Reshaping a nanobody against dephospho-CoA kinase

The starting design was a 118-residue nanobody, modelled with all three of its binding loops (CDRs) against a mostly helical site on dephospho-CoA kinase from Limosilactobacillus. Every structure and binding outcome here was predicted by computer, and none was measured in a laboratory.

Target sequence: MTKLIGLTGGIATGKSTVSTLLRLSGYPVIDADQLVRQLQTAHSKGLERLTAVFGSGILNADQTLNRQALGSLVFSDQTKLAKLNMVMQPLIRDEIWRQVKNYQKQQIPYVILDAPLLFEENYADECDLVVVVATDHQIQVQRLMKRNGYSQAEAEQRIDSQMPLAEKKRLADIVIDNNGSKEELKRQVAGLIDQMHNNRL

Starting nanobody: QVQLQESGGGLVQPGGSLRLSCAASGSISSNNVMGWYRQVPGKERELVATISIYGVETFADSARGRFTISRGNAKNTVYLQMNNLKPEDTAVYYCWSELPGYVTYETWGQGTQVTVSS

Folding the sequences together gives this model.
């Protein structure tokens, strides 16, 4: 039976490095953010259902999603936000499971669900195991300031807009701490991969 | 389009206090982040304070220890209590809100003037 491993973390914790290492080791990776975007492209099943619910006013002239129009509608109305979630969440879950079932036919033992908002968007209950990539808050701040050019307050705001990393760590089955060198991170990921190869997860 | 409406600005002496309020022009979703930015003429807007949907408060260094932020029970409002005001706090203060999720949305208020002068 194919197991679904949720991979998440905080902003600037190095989750993408872990995701890349797992993919290079031969494990399929499902990118949750990409699934959301694909379901919102012109002529997609997702956008068709959103248009049926919210009307054609959420479309640009070229039939792409007008993100400002949809955003404004759901910002101003809790019921409309609930409807957006009710359209999107089942479609994402169905696509995740469709891909997992295809990998199960290929006898692949583990599939990675790479989801920055794994807990916030309630994907964690779909996973057999959850891996959290974590760093100290100060390191997240410094990395965001360097990477994005944010002020310290802006970096803190971005980090604090997500579920606290301490809570994510408590909910995790496995925590990968990325406070040290790249080599230490690679060694921790190698240990995880070894457990996966031995079916110890 | 939803409008954020600020109030409570004005003229105050150094060392004084002001309480800024911001309300949405209707019912807004409870999942939004709310906060305050400020802008001195000729400069970019800068973050002053925010409060997340998880209740986590963030402050600029210039505000830390002097300002507090809170949300109203209806979650359509945010308040900025500004104490021990200094001339350098003189700016237009903007209410700000962001809704995260499958589509993100950001909106701004019209601004309220705060002037700290002896």
């Amino acid at each position: 039976m194919t197991k679904l491993i949720g991979l998440t973390g905080g902003i600037a914790t190095g989750k993408s490095t872990v995701s890349t290492l797992l993919r290079l080791s031969g494990y399929p990776v499902i990118d949750a953010d990409q699934l959301v975007r694909q379901l919102q492209t012109a002529h997609s099943k997702g956008l068709e259902r959103l248009t049926a619910v919210f009307g054609s006013g959420i479309l640009n002239a070229d039939q792409t999603l007008n993100r400002q129009a949809l955003g404004s509608l759901v910002f101003s109305d809790q019921t409309k936000l609930a409807k957006l979630n009710m359209v999107m969440q089942p479609l994402i879950r169905d696509e995740i499971w469709r891909q997992v079932k295809n990998y199960q036919k290929q006898q692949i033992p583990y599939v990675i669900l790479d989801a920055p908002l794994l807990f916030e968007e309630n994907y964690a209950d779909e996973c057999d195991l959850v891996v959290v990539v974590a760093t100290d808050h100060q390191i997240q701040v410094q990395r965001l300031m360097k990477r994005n050019g944010y002020s310290q307050a802006e970096a803190e705001q971005r980090i604090d807009s997500q579920m606290p990393l301490a809570e994510k760590k408590r909910l995790a089955d496995i925590v990968i701490d990325n406070n040290g060198s790249k080599e230490e991170l690679k060694r921790q990921v190698a240990g995880l991969i070894d457990q996966m190869h031995n079916n110890r997860l | 389009q939803v409008q954020l409406q600020e109030s409570g600005g004005g003229l105050v002496q150094p060392g004084g206090s002001l309480r800024l309020s911001c309300a949405a022009s209707g019912s807004i979703s409870s999942n939004n982040v709310m906060g305050w930015y400020r802008q001195v003429p000729g400069k970019e807007r800068e973050l002053v304070a925010t409060i997340s949907i998880y209740g986590v408060e963030t402050f600029a260094d210039s505000a830390r220890g002097r300002f507090t932020i809170s949300r109203g029970n209806a979650k359509n409002t945010v308040y900025l209590q500004m104490n021990n005001l200094k001339p350098e706090d003189t700016a237009v203060y903007y209410c700000w809100s962001e809704l995260p999720g499958y589509v993100t949305y950001e909106t701004w208020g019209q601004g309220t003037q705060v002037t700290v002068s002896s």

Residues are numbered sequentially along each chain, without an antibody scheme. On one side of the site, CDR1 and CDR3 gathered around the target's Phe75. On the other, CDR2 lay along the target's largely polar stretch from Glu156 to Pro164. The binder's Tyr102 reached in among target residues including Val36, Met88 and Glu121. Each trial changed the running best, which at first was this starting design.

Trial 1. Tyr54His and Leu99Met replaced a tyrosine lying along target residues Ser161 to Pro164 and a leucine touching target Val74, Phe75 and Leu81. The pair ranked worse. His54 held no steady contact, Met99 missed Leu81, and binder Ser52 lost its hydrogen bond to the target's Asp160 backbone. These losses probably outweighed gains elsewhere, though neither change was isolated.

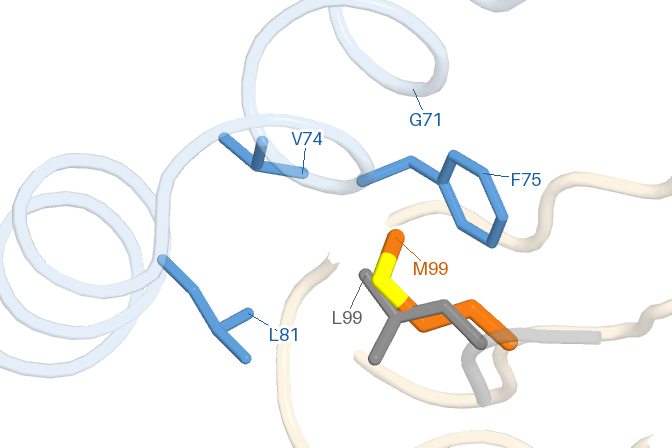
Leu99Met beside target Val74, Phe75 and Leu81, with the old side chain gray, the new one orange and target residues blue. These views use one predicted model apiece and draw its polar contacts as dashes; the description keeps to bonds found in a majority of the models.

Trial 2. Ser97Gln lengthened a small CDR3 residue resting against target Phe75. It ranked far worse, and the model could no longer place the nanobody reliably. There may have been too little room for glutamine.

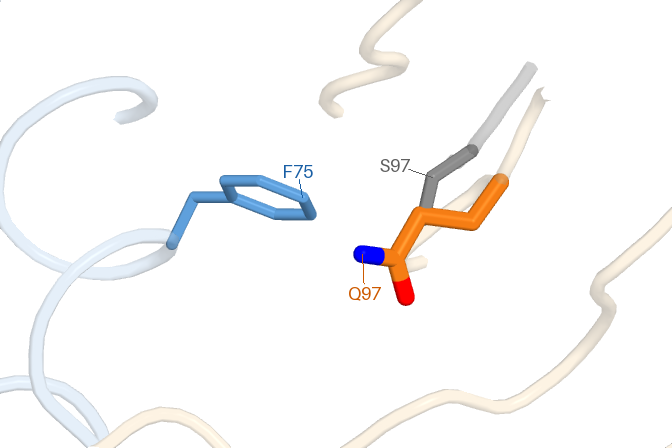
Ser97Gln with target Phe75.

Trial 3. Pro100Leu replaced a CDR3 proline that had no lasting target contact. The design ranked better and became the running best. Leu100 only grazed target Ser161, so contacts explained little; removing proline's backbone constraint may have let the loop settle more favorably.

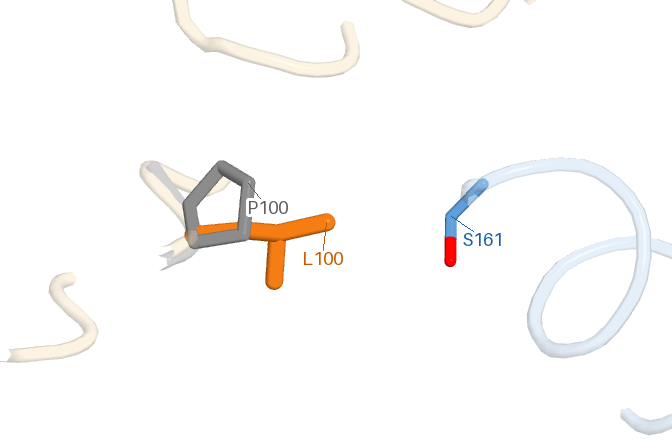
Pro100Leu near target Ser161.

Trial 4. Thr58Leu came with Tyr105Leu. The threonine had touched target Ala153, Glu156 and Gln157 and hydrogen-bonded to Asp160, while the tyrosine covered target Gln68, Gly71, Ser72 and Phe75. By the model, binding became less likely. Leu58 lacked the hydroxyl for that bond, and Leu105 reached only Gln68 and Gly71. Either loss could have mattered.

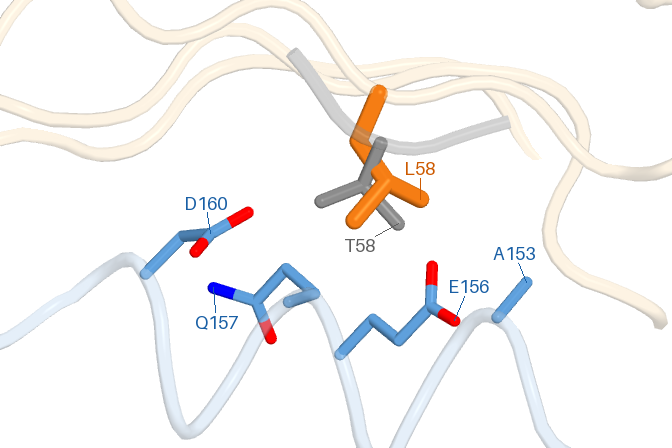
Thr58Leu with target Ala153, Glu156, Gln157 and Asp160.

Trial 5. Ser29Pro altered a CDR1 residue that touched target Gln78 and Leu81 and shared a backbone hydrogen bond with Phe75. The ranking hardly moved, and the change was dropped. Proline touched all three without that bond; new backbone bonds from binder Ser27 to target Asp77 and Gln78 may have compensated.

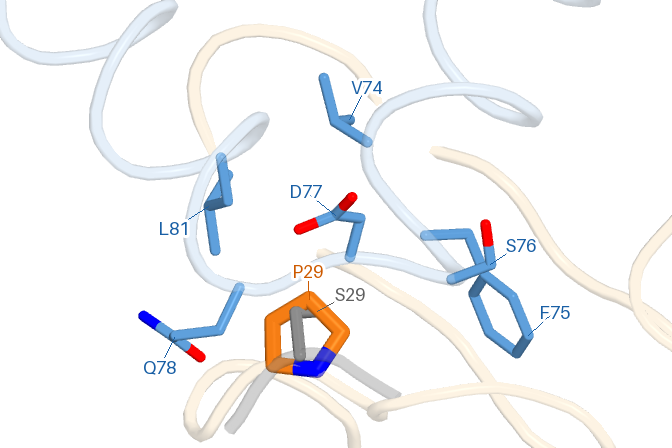
Ser29Pro beside target Phe75, Gln78 and Leu81.

Trial 6. Tyr102Leu removed a ring that was surrounded by target residues and hydrogen-bonded to target Glu121 and Tyr123. The design ranked about the same, so tyrosine stayed. Leucine made no hydrogen bonds but still touched target Val36, Met88, Ile92 and Glu121, suggesting that nonpolar packing supplied much of this position's value.

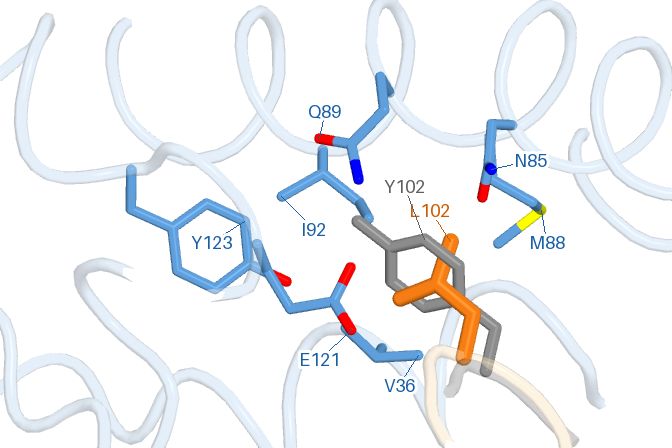
Tyr102Leu among target Val36, Met88, Ile92 and Glu121.

Trial 7. Thr58Leu, now alone, again replaced the threonine bonded to target Asp160. It ranked worse. Leucine lay against target Glu156 and Gln157, but the hydrogen bond vanished, as did binder Arg64's salt bridge to Glu156. This acidic patch seemed to prefer a small polar neighbor.

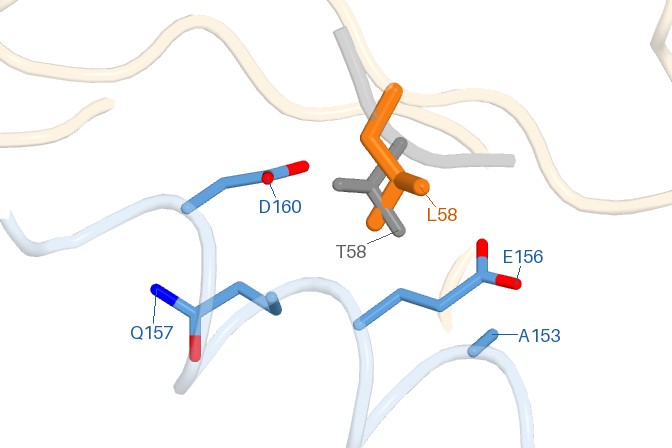
Thr58Leu facing target Glu156, Gln157 and Asp160.

Trial 8. Val56Ile enlarged a residue touching target Asp160, and Glu98Lys reversed the charge of one salt-bridged to target Arg158. The model rated this design more likely to bind, and both changes were carried forward. Ile56 still touched Asp160, while Lys98 had no steady partner. Fuller packing or less negative charge near the target's acidic residues might have helped, but the contacts did not settle it.

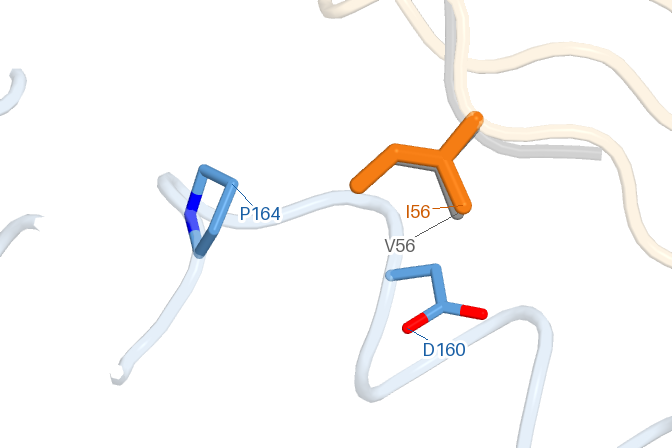
Val56Ile with target Asp160 and Pro164.

Trial 9. Ser30His and Thr50Ser changed a serine hydrogen-bonded to target Gln78 and a threonine resting on target Gln157. The result was roughly level with the running best, and neither was kept. Both new residues merely brushed those partners, suggesting the original contacts were dispensable.

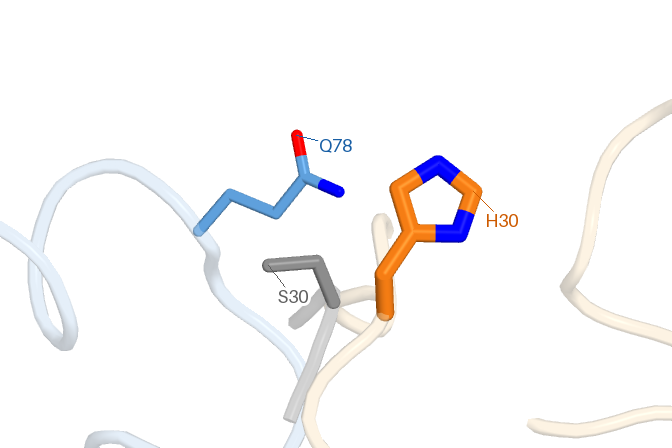
Ser30His near target Gln78.

Trial 10. Asn32Thr swapped one of the CDR1 residues against target Phe75. It made no clear difference to the ranking and was left behind. Threonine maintained that contact, apparently serving about as well as asparagine.

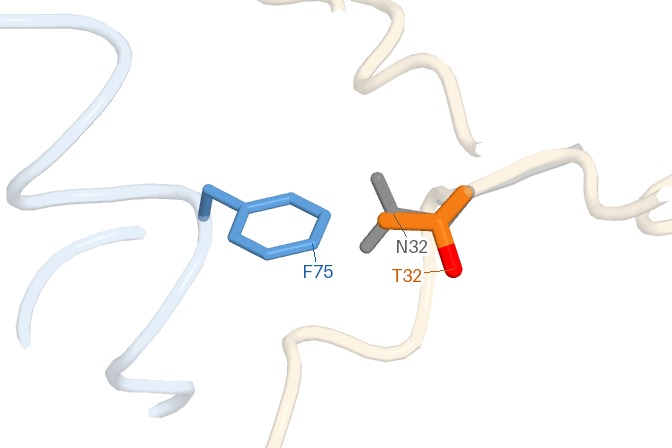
Asn32Thr beside target Phe75.

Trial 11. Ser29Pro returned with Leu99Tyr. The serine had bonded to the backbone of target Phe75, and the leucine touched target Val74 and Phe75. Together they ranked worse. Tyr99 added target Leu81, but Pro29 lost the backbone bond and binder Val103 lost target Arg67. Since proline alone had been neutral earlier, tyrosine's bulk was the likelier cause.

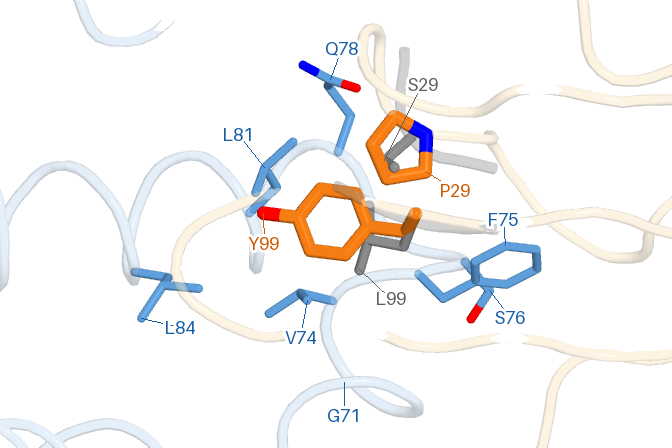
Ser29Pro and Leu99Tyr around target Val74, Phe75 and Leu81.

Trial 12. Tyr102Trp and Tyr105Thr replaced the tyrosine bonded to target Glu121 and the one lying along the target's Phe75 helix. Predicted binding became less likely. Trp102 packed broadly but traded hydrogen bonds with target Gln40 and Glu121 for one with Asn85. Thr105 kept only target Gly71 and Phe75. The altered bonding, the thinner helix coverage or both may have been responsible.

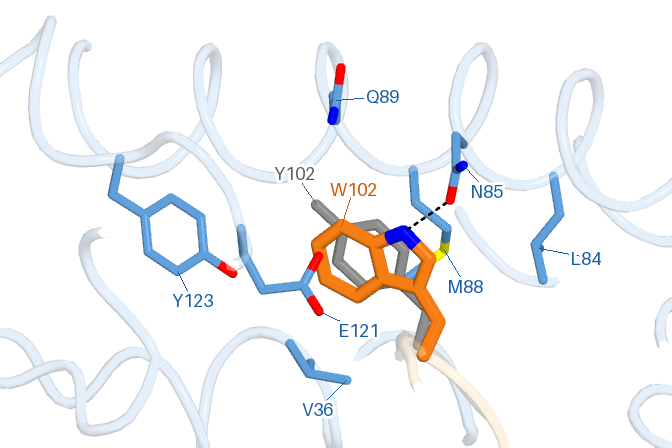
Tyr102Trp among target Val36, Asn85, Met88 and Glu121.

Trial 13. Ser27His and Ser30Leu changed two CDR1 serines, the first bonded through its backbone to target Ser76 and Gln78, the second hydrogen-bonded to Gln78. The ranking was essentially unchanged, and the running best stood. Leu30 only skimmed Gln78, but His27 retained both backbone bonds, which presumably needed no particular side chain.

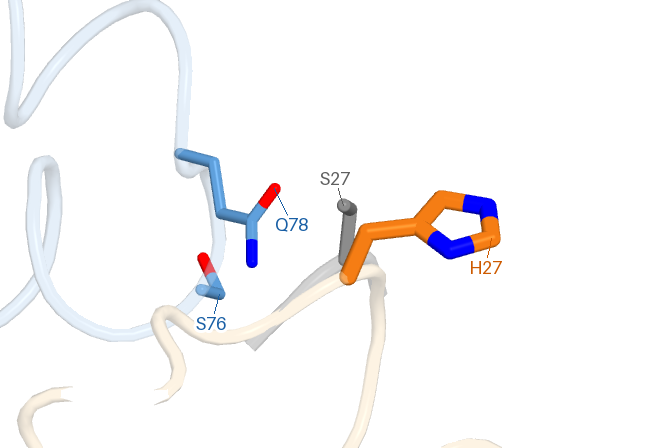
Ser27His with target Ser76 and Gln78.

Trial 14. Val33Tyr and Gly101Phe put rings in place of a valine lightly touching target Gln157 and Ser161 and a glycine just reaching target Glu121. This design ranked far worse and yielded no dependable bound structure. Crowding at either site, or lost glycine flexibility, could explain it.

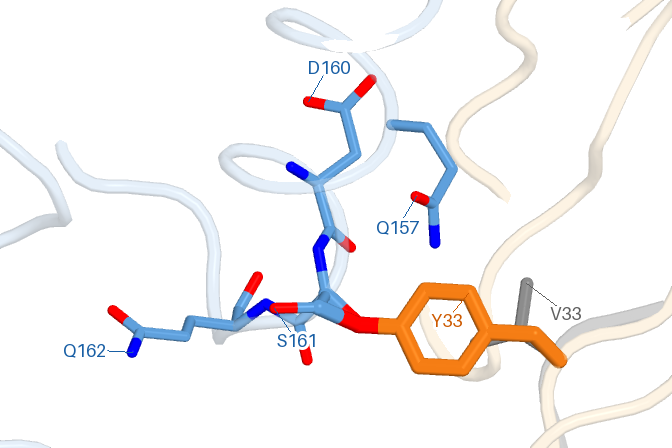
Val33Tyr with target Gln157, Asp160, Ser161 and Gln162.

Trial 15. Ile56Val and Leu100Pro restored two starting residues, where isoleucine touched target Asp160 and leucine grazed target Ser161. The reversal ranked worse. Val56 kept its contact, Pro100 had no steady one, and binder Tyr102 and Val103 lost target Leu84 and Gly71, respectively. That fitted the idea that proline constrained CDR3, although valine may have contributed.

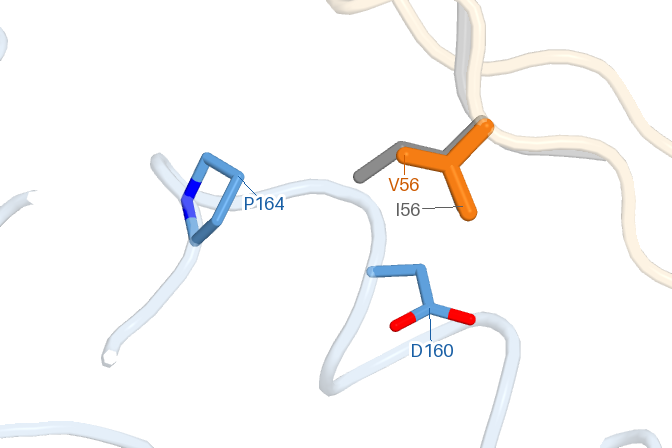
Ile56Val beside target Asp160 and Pro164.

Trial 16. Val33Asp and Ile53Gln made two nonpolar residues polar. Both had brushed target Ser161, and the valine also Gln157. The pair ranked better and became the running best. Asp33 hydrogen-bonded to Gln157 and Ser161, and Gln53 to the Ser161 backbone. Giving these polar target groups partners probably helped, though the credit could not be divided.

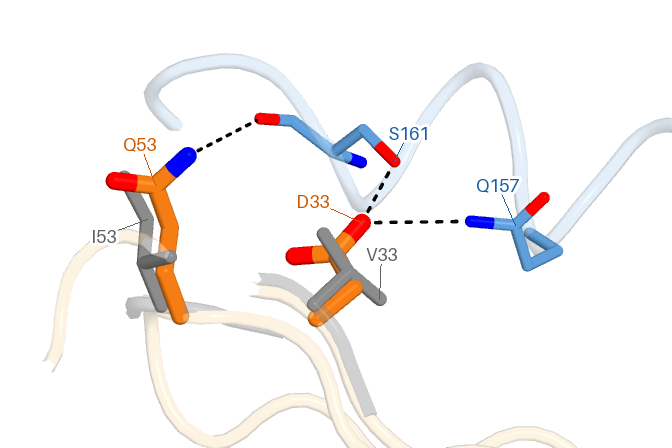
Val33Asp and Ile53Gln facing target Gln157 and Ser161.

Trial 17. Thr50Ser and Tyr102His shrank the threonine against target Gln157 and the tyrosine bonded to target Glu121 and Tyr123. The model judged binding less likely. Ser50 scarcely reached Gln157. His102 bonded to target Asn85 and Glu121 but lost Leu84, Gln89 and Tyr123. Thr50Ser had been tolerated in another pair, so histidine may have been too polar for a site that accepted leucine.

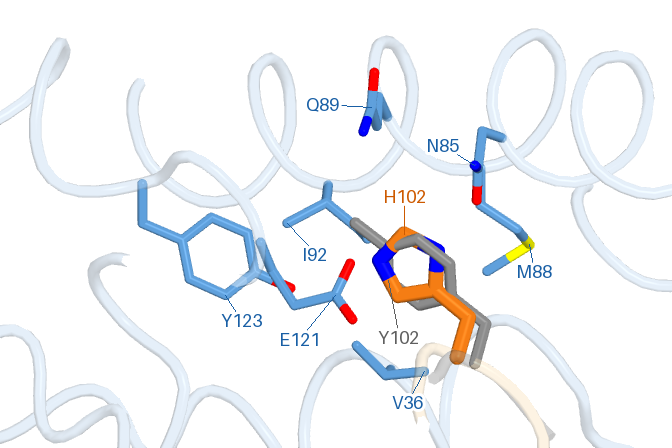
Tyr102His among target Asn85, Met88, Glu121 and Tyr123.

The overall best was the design from trial 16, which carried Val33Asp, Ile53Gln, Val56Ile, Glu98Lys and Pro100Leu. It ranked far better than the start, and its interface was predicted with confidence.

Final nanobody: QVQLQESGGGLVQPGGSLRLSCAASGSISSNNDMGWYRQVPGKERELVATISQYGIETFADSARGRFTISRGNAKNTVYLQMNNLKPEDTAVYYCWSKLLGYVTYETWGQGTQVTVSS

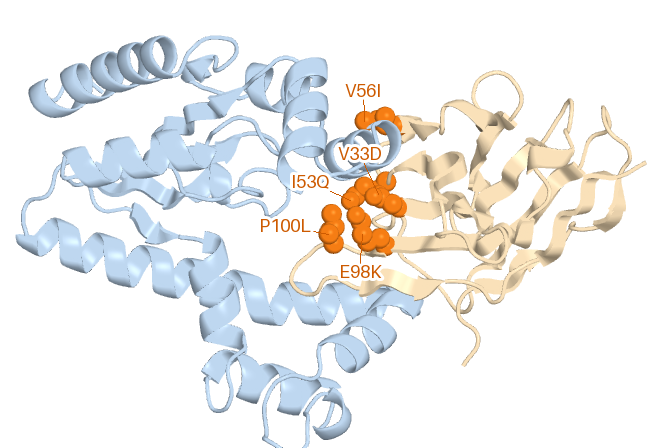
The final complex, with the target pale blue, the binder pale orange and side chains that differ from the start as orange spheres.

For this target, the predictions favored close packing around the Phe75 helix, supplied by the binder's small Ser97, aliphatic Leu99 and Val103, and aromatic Tyr105, although positions 99 and 105 were changed only in pairs and 103 never. At binder position 102, tyrosine and leucine served about equally, and at 100 leucine was preferred to proline. Facing target Gln157, Asp160 and Ser161, the predictions favored hydrogen-bonding side chains: Thr58, and Asp33 together with Gln53, with the binder's Tyr54 ring alongside. Ile56 and Lys98 were favored as a pair, while binder positions 27, 29, 30 and 32 tolerated substitutions without clear gain.

By the model, the changes most worth avoiding were glutamine at binder position 97 and the paired aromatic rings at 33 and 101, followed by leucine at 58 beside the target's acidic patch.